Designing a minibinder against a Pseudomonas chagasin domain protein

The target was a proteinase inhibitor I42 chagasin domain-containing protein from Pseudomonas, or possibly one domain of it. Its site centred on a strand with backbone available for pairing, the loop after it and neighbouring hydrophobic side chains. All structures and binding outcomes here were predicted by computer, not measured in a laboratory.

Target sequence: MNVQVKALAPPRLREAIEHNGEFTLYVHNLVDPAHGEVQSYPNVSKGDKITFKVSTSTGNEYSWELAVGSPADAPFVFEIPKKIFAEKLVPGATAKLSYSVQTSSGNTAESPDLRVYLKH

Starting binder, 93 residues: MKLKDFKKIKFIDIDYYNLRLENYSKDYYPYLRLYFGGKYVVVQILQQDKKTGEKKPLLQGFFKKKPNESKKTALKKAVKEAEKALKEVLKKQ

Folding the sequences together gives this model.
């Protein structure tokens, strides 16, 4: 089958709780670190690069690149320091999570965002 | 490097097999982690910041465990793959 890099799934945040399609992270309950997950995508190949990004409504940023080794039908995991969510936390704060893939052949694609509501 | 060099650490319900390397960089430790995830041994090469202790992934690969293969045998194979992956990561650094 063809490569589906442009139709990437949104990332997941392991510690976020889903209710009615909305995701919430209870930051005080979080054991450092949080775990961002990227689902294996069609035609994932050794040498692909995945860049995971987090930005919060209060200005915190995380960005890190991971190289794909021997791929499998299993998620890639990024450890996100708790401080990314905890610093400058105010009522109503949110985080946006996303990733991009650069294939070993040089093609790129970006995931949809995951919005996570941040609570104490 | 050999499986006996890895320290087994239990994290919640997962056994991690960890090896932290010394004397590679002023600012960070290369850090290897192996664990079972479903039918796979997960091999992670990470970078641990010496000041903060924060770990960031550099490479992640997956190696299937055969159904009748012992965990020890699977881990020994994963150590070999981790060593190979580490060399590749360090060559690019």
């Amino acid at each position: 089958m063809n490569v589906q890099v442009k139709a990437l799934a949104p990332p997941r945040l392991r510690e976020a709780i889903e209710h009615n399609g909305e995701f919430t992270l209870y930051v005080h309950n979080l054991v450092d670190p949080a775990h961002g997950e990227v689902q294996s995508y069609p035609n994932v190949s050794k040498g692909d690069k995945i860049t995971f990004k987090v930005s919060t409504s209060t200005g915190n940023e995380y960005s890190w690149e991971l190289a794909v080794g021997s791929p499998a039908d299993a998620p890639f995991v990024f450890e996100i320091p708790k401080k990314i969510f905890a610093e400058k936390l105010v009522p109503g704060a949110t985080a946006k999570l996303s990733y991009s893939v650069q294939t070993s052949s040089g093609n790129t694609a970006e995931s949809p965002d995951l919005r996570v509501y941040l609570k104490h | 490097m050999k499986l006996k060099d890895f320290k087994k650490i239990k994290f919640i319900d997962i056994d991690y097999y960890n090896l932290r390397l010394e004397n590679y960089s002023k600012d960070y430790y290369p850090y290897l982690r192996l664990y079972f995830g479903g039918k796979y041994v997960v091999v992670q090469i990470l970078q641990q910041d010496k000041k903060t202790g924060e770990k960031k992934p550099l490479l992640q690969g997956f190696f299937k465990k055969k159904p009748n293969e012992s965990k020890k045998t699977a881990l020994k194979k994963a150590v070999k793959e981790a060593e190979k992956a580490l060399k590749e990561v360090l060559k690019k650094q």

Each variant was made by swapping residues in the working design, the best binder up to that point.

The first swap, Pro57Leu, replaced a proline in the binder's fifth strand that lay against target Trp64, Leu66 and Phe78 and made a backbone hydrogen bond to Trp64. The variant came out far behind in the prediction. It could not be placed reliably on the target, suggesting that proline's compact, rigid ring suited this hydrophobic patch.

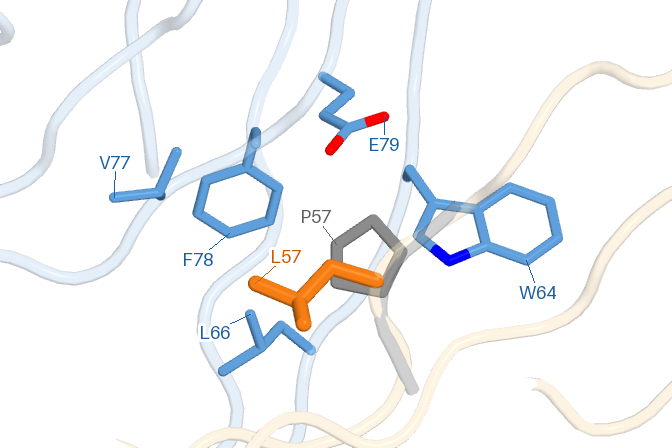
Pro57Leu, overlaid on the earlier pose, with the old side chain gray, the new one orange and target residues, including Trp64, Leu66 and Phe78, blue. Each close-up shows one of several predicted models, with close polar atoms joined by dashes; only those that persist from model to model count as bonds in the text.

Arg33His and Phe62Leu came together. Binder Arg33 had formed a salt bridge with target Glu79, while Phe62 paired its backbone with target Ser70 and touched Pro71, Ala72, Ala74 and Phe76. The prediction put this pair far behind, with no dependable binding position. Lost aromatic packing was one possible cause, but the swaps were not separated.

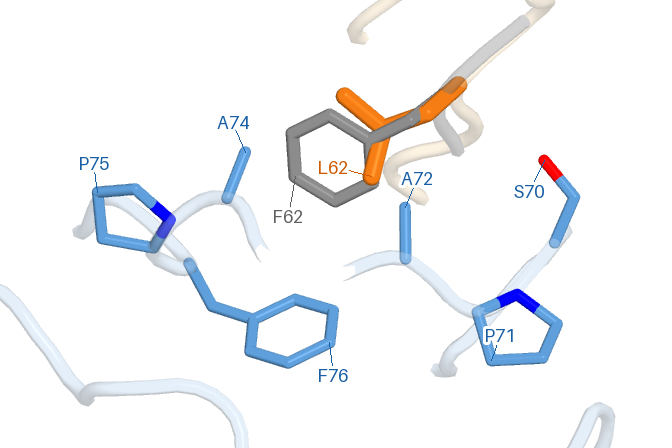
Phe62Leu beside target Ser70, Pro71, Ala72, Ala74 and Phe76.

Gln60Trp changed a residue that rested on target Leu66 and Phe76, paired backbones with Ala67 and Gly69, and hydrogen-bonded to the Val77 backbone. This variant fell far behind, and no convincing complex emerged. Tryptophan was probably too bulky for a spot where a slim amide could both pack and bond.

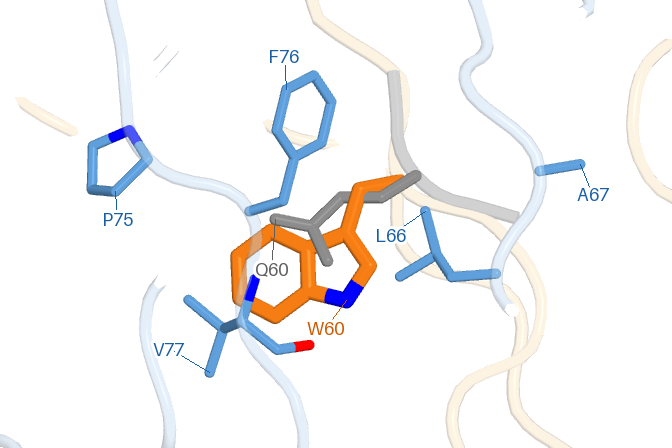
Gln60Trp, overlaid on the earlier pose, near target Leu66, Ala67, Phe76 and Val77.

Ile12Lys altered a binder loop residue with no consistent target contact. It came out ahead in the prediction and became the working design. The lysine formed a salt bridge with target Glu15, hydrogen-bonded to the backbones of Val31 and Pro33, and lay against Val31 and His35. Its flexible chain and charged tip apparently added an anchor away from the paired strand.

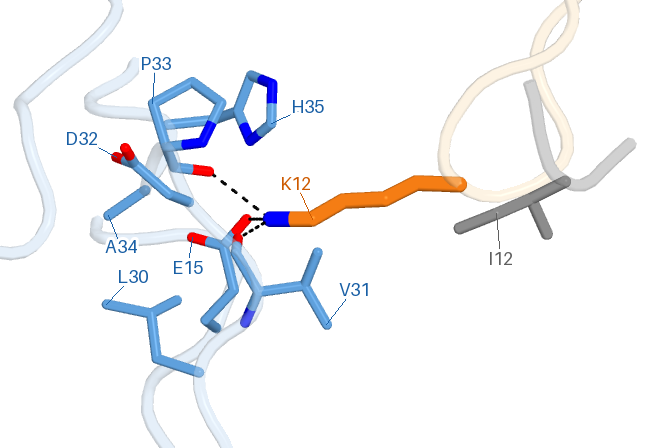
Ile12Lys with target Glu15, Val31, Pro33 and His35.

Lys12Leu then replaced that lysine, the partner of target Glu15, Val31, Pro33 and His35. The result landed behind the working design. Leucine made no lasting contact, and binder Phe11 lost its packing against target Pro33. As with isoleucine, a hydrocarbon side chain seemed unable to use the polar groups here.

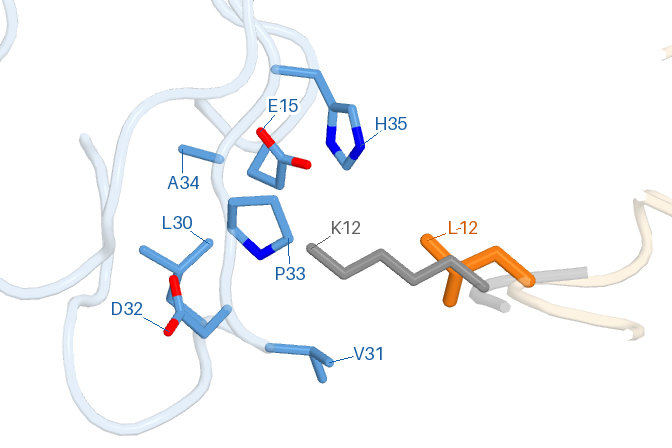
Lys12Leu with target Glu15, Val31, Pro33 and His35.

In the fifth strand, Lys56Arg exchanged a residue leaning on target Trp64. The prediction placed it far ahead, and the swap was carried forward. Arginine touched the same tryptophan, and its flat, charged group may have suited the aromatic ring better. The contacts did not explain so large a gain, since the only addition brought binder Lys92 near the similarly charged target Lys49.

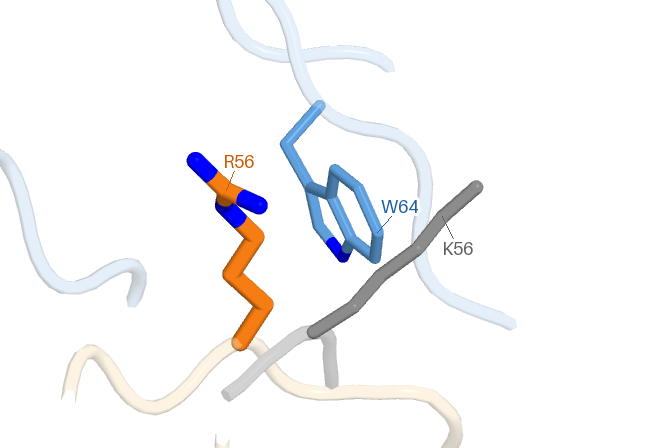
Lys56Arg next to target Trp64.

Leu59Tyr enlarged a side chain that touched target Ala67 and Gly69. It came out behind. Tyrosine kept only the Gly69 contact, and the salt bridge from binder Glu88 to target Lys46 disappeared. The ring may have fitted less closely over these small residues.

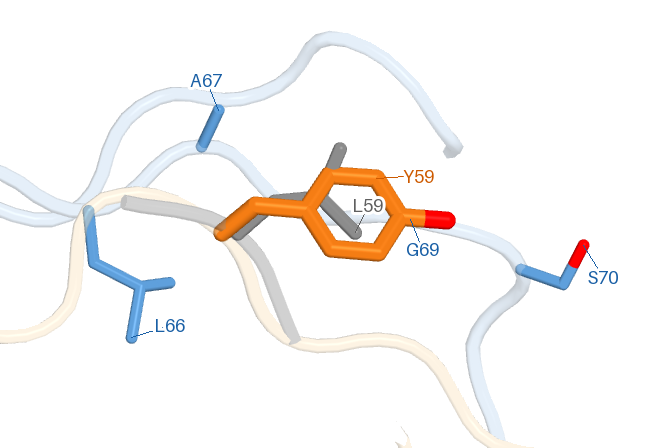
Leu59Tyr near target Leu66, Ala67, Gly69 and Ser70.

Tyr35His, in the binder's third strand, replaced a residue that only grazed target Val77. This variant also finished behind in the prediction. Histidine found no regular partner, although binder Phe62 gained a backbone hydrogen bond to target Ser70. These small changes left the setback unexplained.

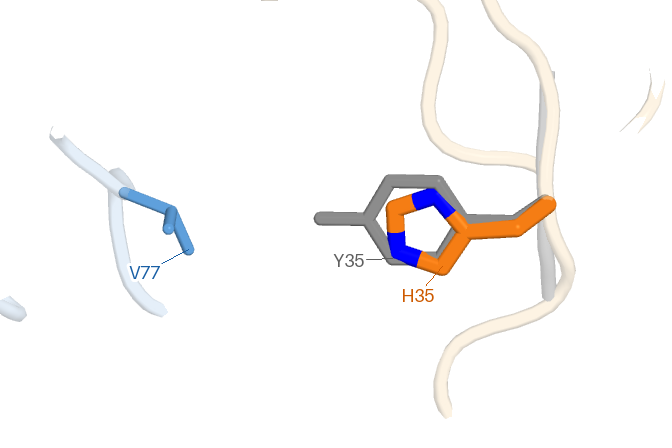
Tyr35His beside target Val77.

Leu58Phe changed a residue whose backbone paired with target Ala67. The prediction left it far behind. That bond survived, but binder Gln47 and Pro57 lost their packing against target Trp64, as did binder Glu54 against target Pro81. Accommodating the ring may have displaced neighbouring parts of the interface.

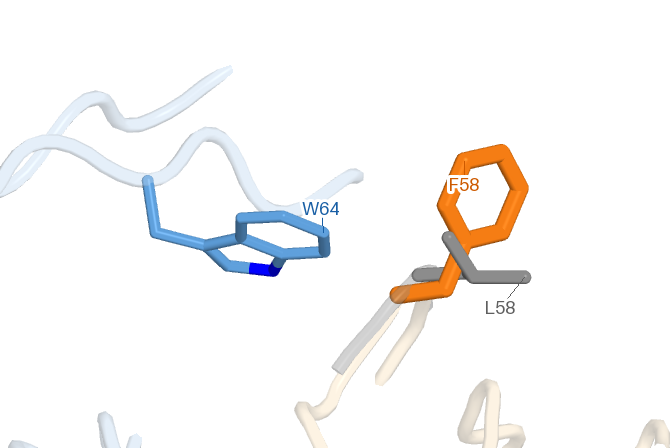
Leu58Phe beside target Trp64.

Lys12Thr was combined with Pro57Leu, changing both the loop contact around target Glu15 and the proline on target Trp64, Leu66 and Phe78. Together they came out far behind. Threonine made no stable contact, while leucine kept the backbone bond but packed only against Leu66. Binder Phe11 and Gln47 also lost contacts. Both swaps plausibly contributed, and Pro57Leu had already been costly alone.

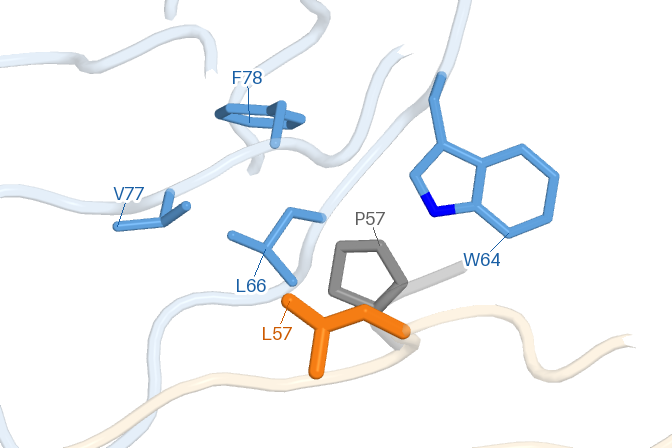
Pro57Leu with target Trp64, Leu66, Val77 and Phe78.

Tyr35Glu and Gly61Asp put acids at two positions in faint contact with the target, the former with Val77 and the latter with Gly69 and Ser70. The pair ended up behind. Glu35 had no steady partner, whereas Asp61 touched target Gly69 and bonded to the Ser70 backbone. Binder Gln44 and Phe62 gained contacts, but Phe11 lost its packing and Lys12 its salt bridge, losses that perhaps outweighed the additions.

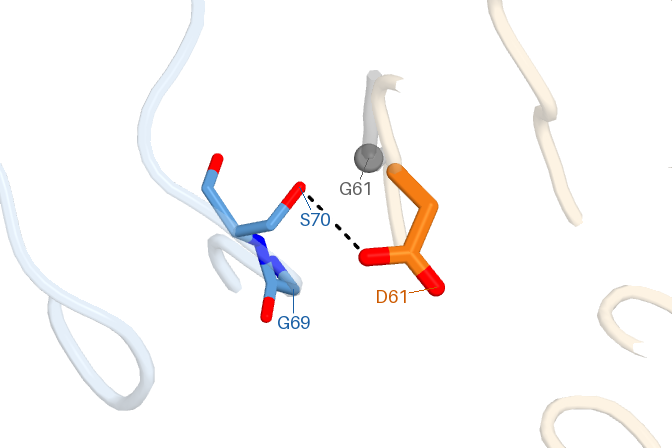
Gly61Asp next to target Gly69 and Ser70.

Lys12Gln with Leu59Tyr replaced the lysine bridging to target Glu15 and the leucine over target Ala67 and Gly69. In the prediction, this variant trailed far behind. Glutamine held no contact, tyrosine touched only Gly69, and binder Phe11 left target Pro33. Since Leu59Tyr alone had cost less, a neutral amide was probably a poor substitute for the lysine.

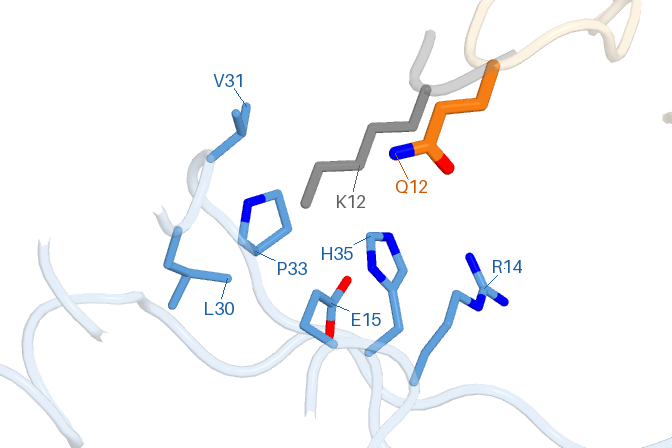
Lys12Gln with target Glu15, Val31, Pro33 and His35.

Arg33His and Glu54Asp changed two salt-bridging residues: Arg33 had paired with target Glu79, and Glu54 with target Lys83 while touching Pro81. The combination came out ahead, and both swaps entered the working design. His33 only brushed Glu79, but binder Lys55 took over that salt bridge, and binder Gln44 bonded to the target Val77 backbone. Asp54 kept both partners despite sitting near the negative target Asp32. The rearrangement may have outweighed contacts lost at binder Leu59 and Glu88, though neither swap could be credited alone.

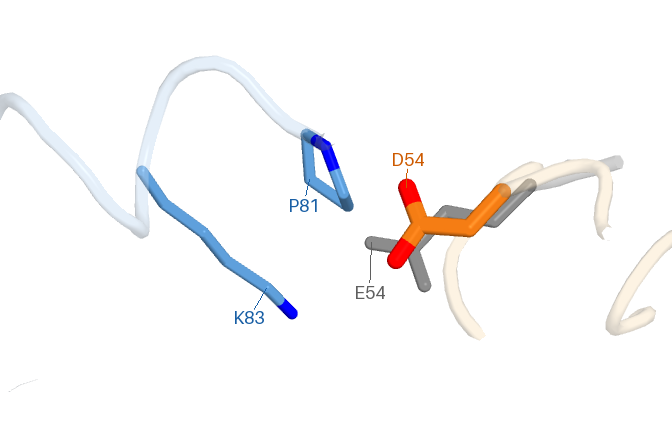
Glu54Asp near target Pro81 and Lys83.

Leu59Tyr was tried on this new working design, where the leucine touched only target Gly69. This time it fell far behind in the prediction. Tyrosine retained that contact, but binder Phe11 came away from target Val31 and Pro33, and binder Gln44 lost its new bond. Again, the larger ring seemed to disturb contacts elsewhere.

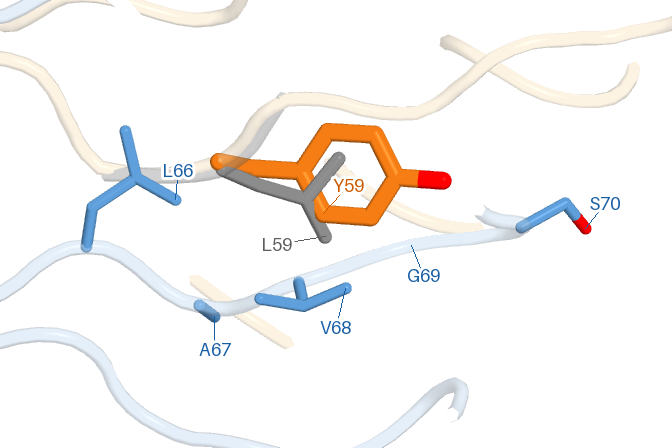
Leu59Tyr along the target stretch from Leu66 to Ser70.

Lys12Arg kept the positive charge on the residue engaging target Glu15, Val31, Pro33 and His35. It came out far behind. Arginine scarcely met Glu15, the bonds to the target backbone vanished, and binder Phe11 lost target Pro33. Charge alone was apparently insufficient, with lysine's smaller tip likely fitting where arginine's broad one could not.

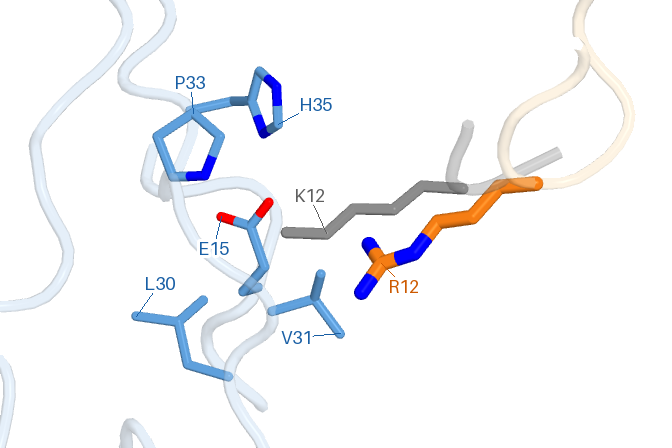
Lys12Arg with target Glu15, Val31, Pro33 and His35.

Asp54Tyr replaced the acid that touched target Pro81, bridged to Lys83 and lay near Asp32. The prediction put the variant far behind. Tyrosine hydrogen-bonded to target Asp32 and packed against Asp32, Pro33 and Pro81. However, the Lys83 bridge was gone, along with binder Lys12's salt bridge and Phe11's packing. The added surface probably could not repay those losses.

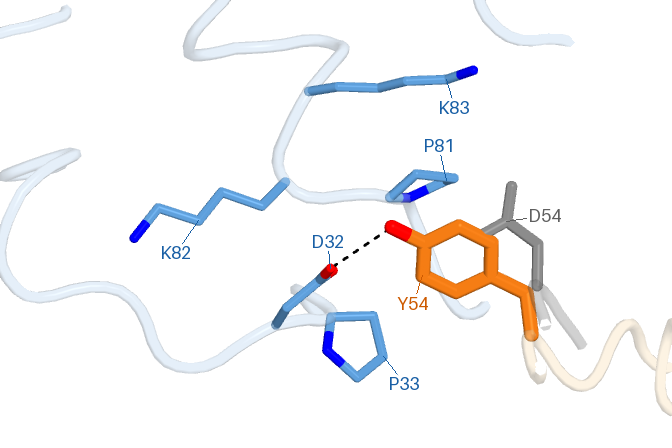
Asp54Tyr among target Asp32, Pro33, Pro81 and Lys83.

The best design overall carried Ile12Lys, Arg33His, Glu54Asp and Lys56Arg. It came out far ahead of the start in the prediction, with a confidently modelled interface.

Final binder: MKLKDFKKIKFKDIDYYNLRLENYSKDYYPYLHLYFGGKYVVVQILQQDKKTGDKRPLLQGFFKKKPNESKKTALKKAVKEAEKALKEVLKKQ

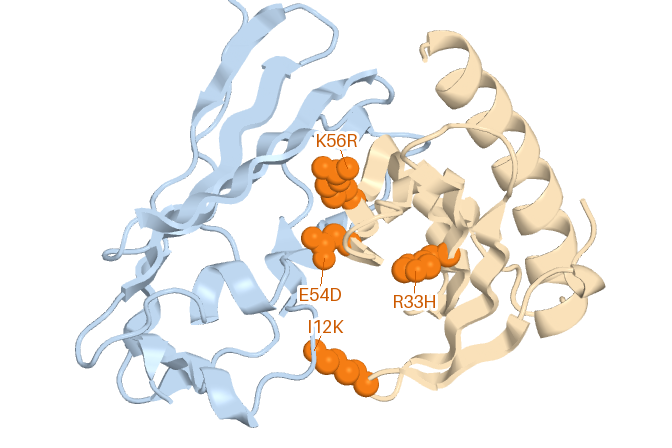
The final complex, with the target pale blue, the binder pale orange and side chains that differ from the start as orange spheres.

For this target, the predictions favored a binder strand whose backbone paired through positions 58, 60 and 62 with target Ala67, Gly69 and Ser70. Along it, they preferred compact Pro57 on the hydrophobic patch, Arg56 against target Trp64, a slender, hydrogen-bonding Gln60, and leucines at 58 and 59. Aromatic Phe62 covered the target loop, although it was never tested alone.

Around that strand, they favored lysine specifically at binder position 12, an acid at 54 facing target Lys83, and tyrosine retained at 35, while target Glu79 kept a positive partner. The swaps to avoid, by these predictions, were aromatic rings at binder positions 58 to 60, leucine at 57, and those that added local contacts while loosening the hold of binder Phe11 and Lys12.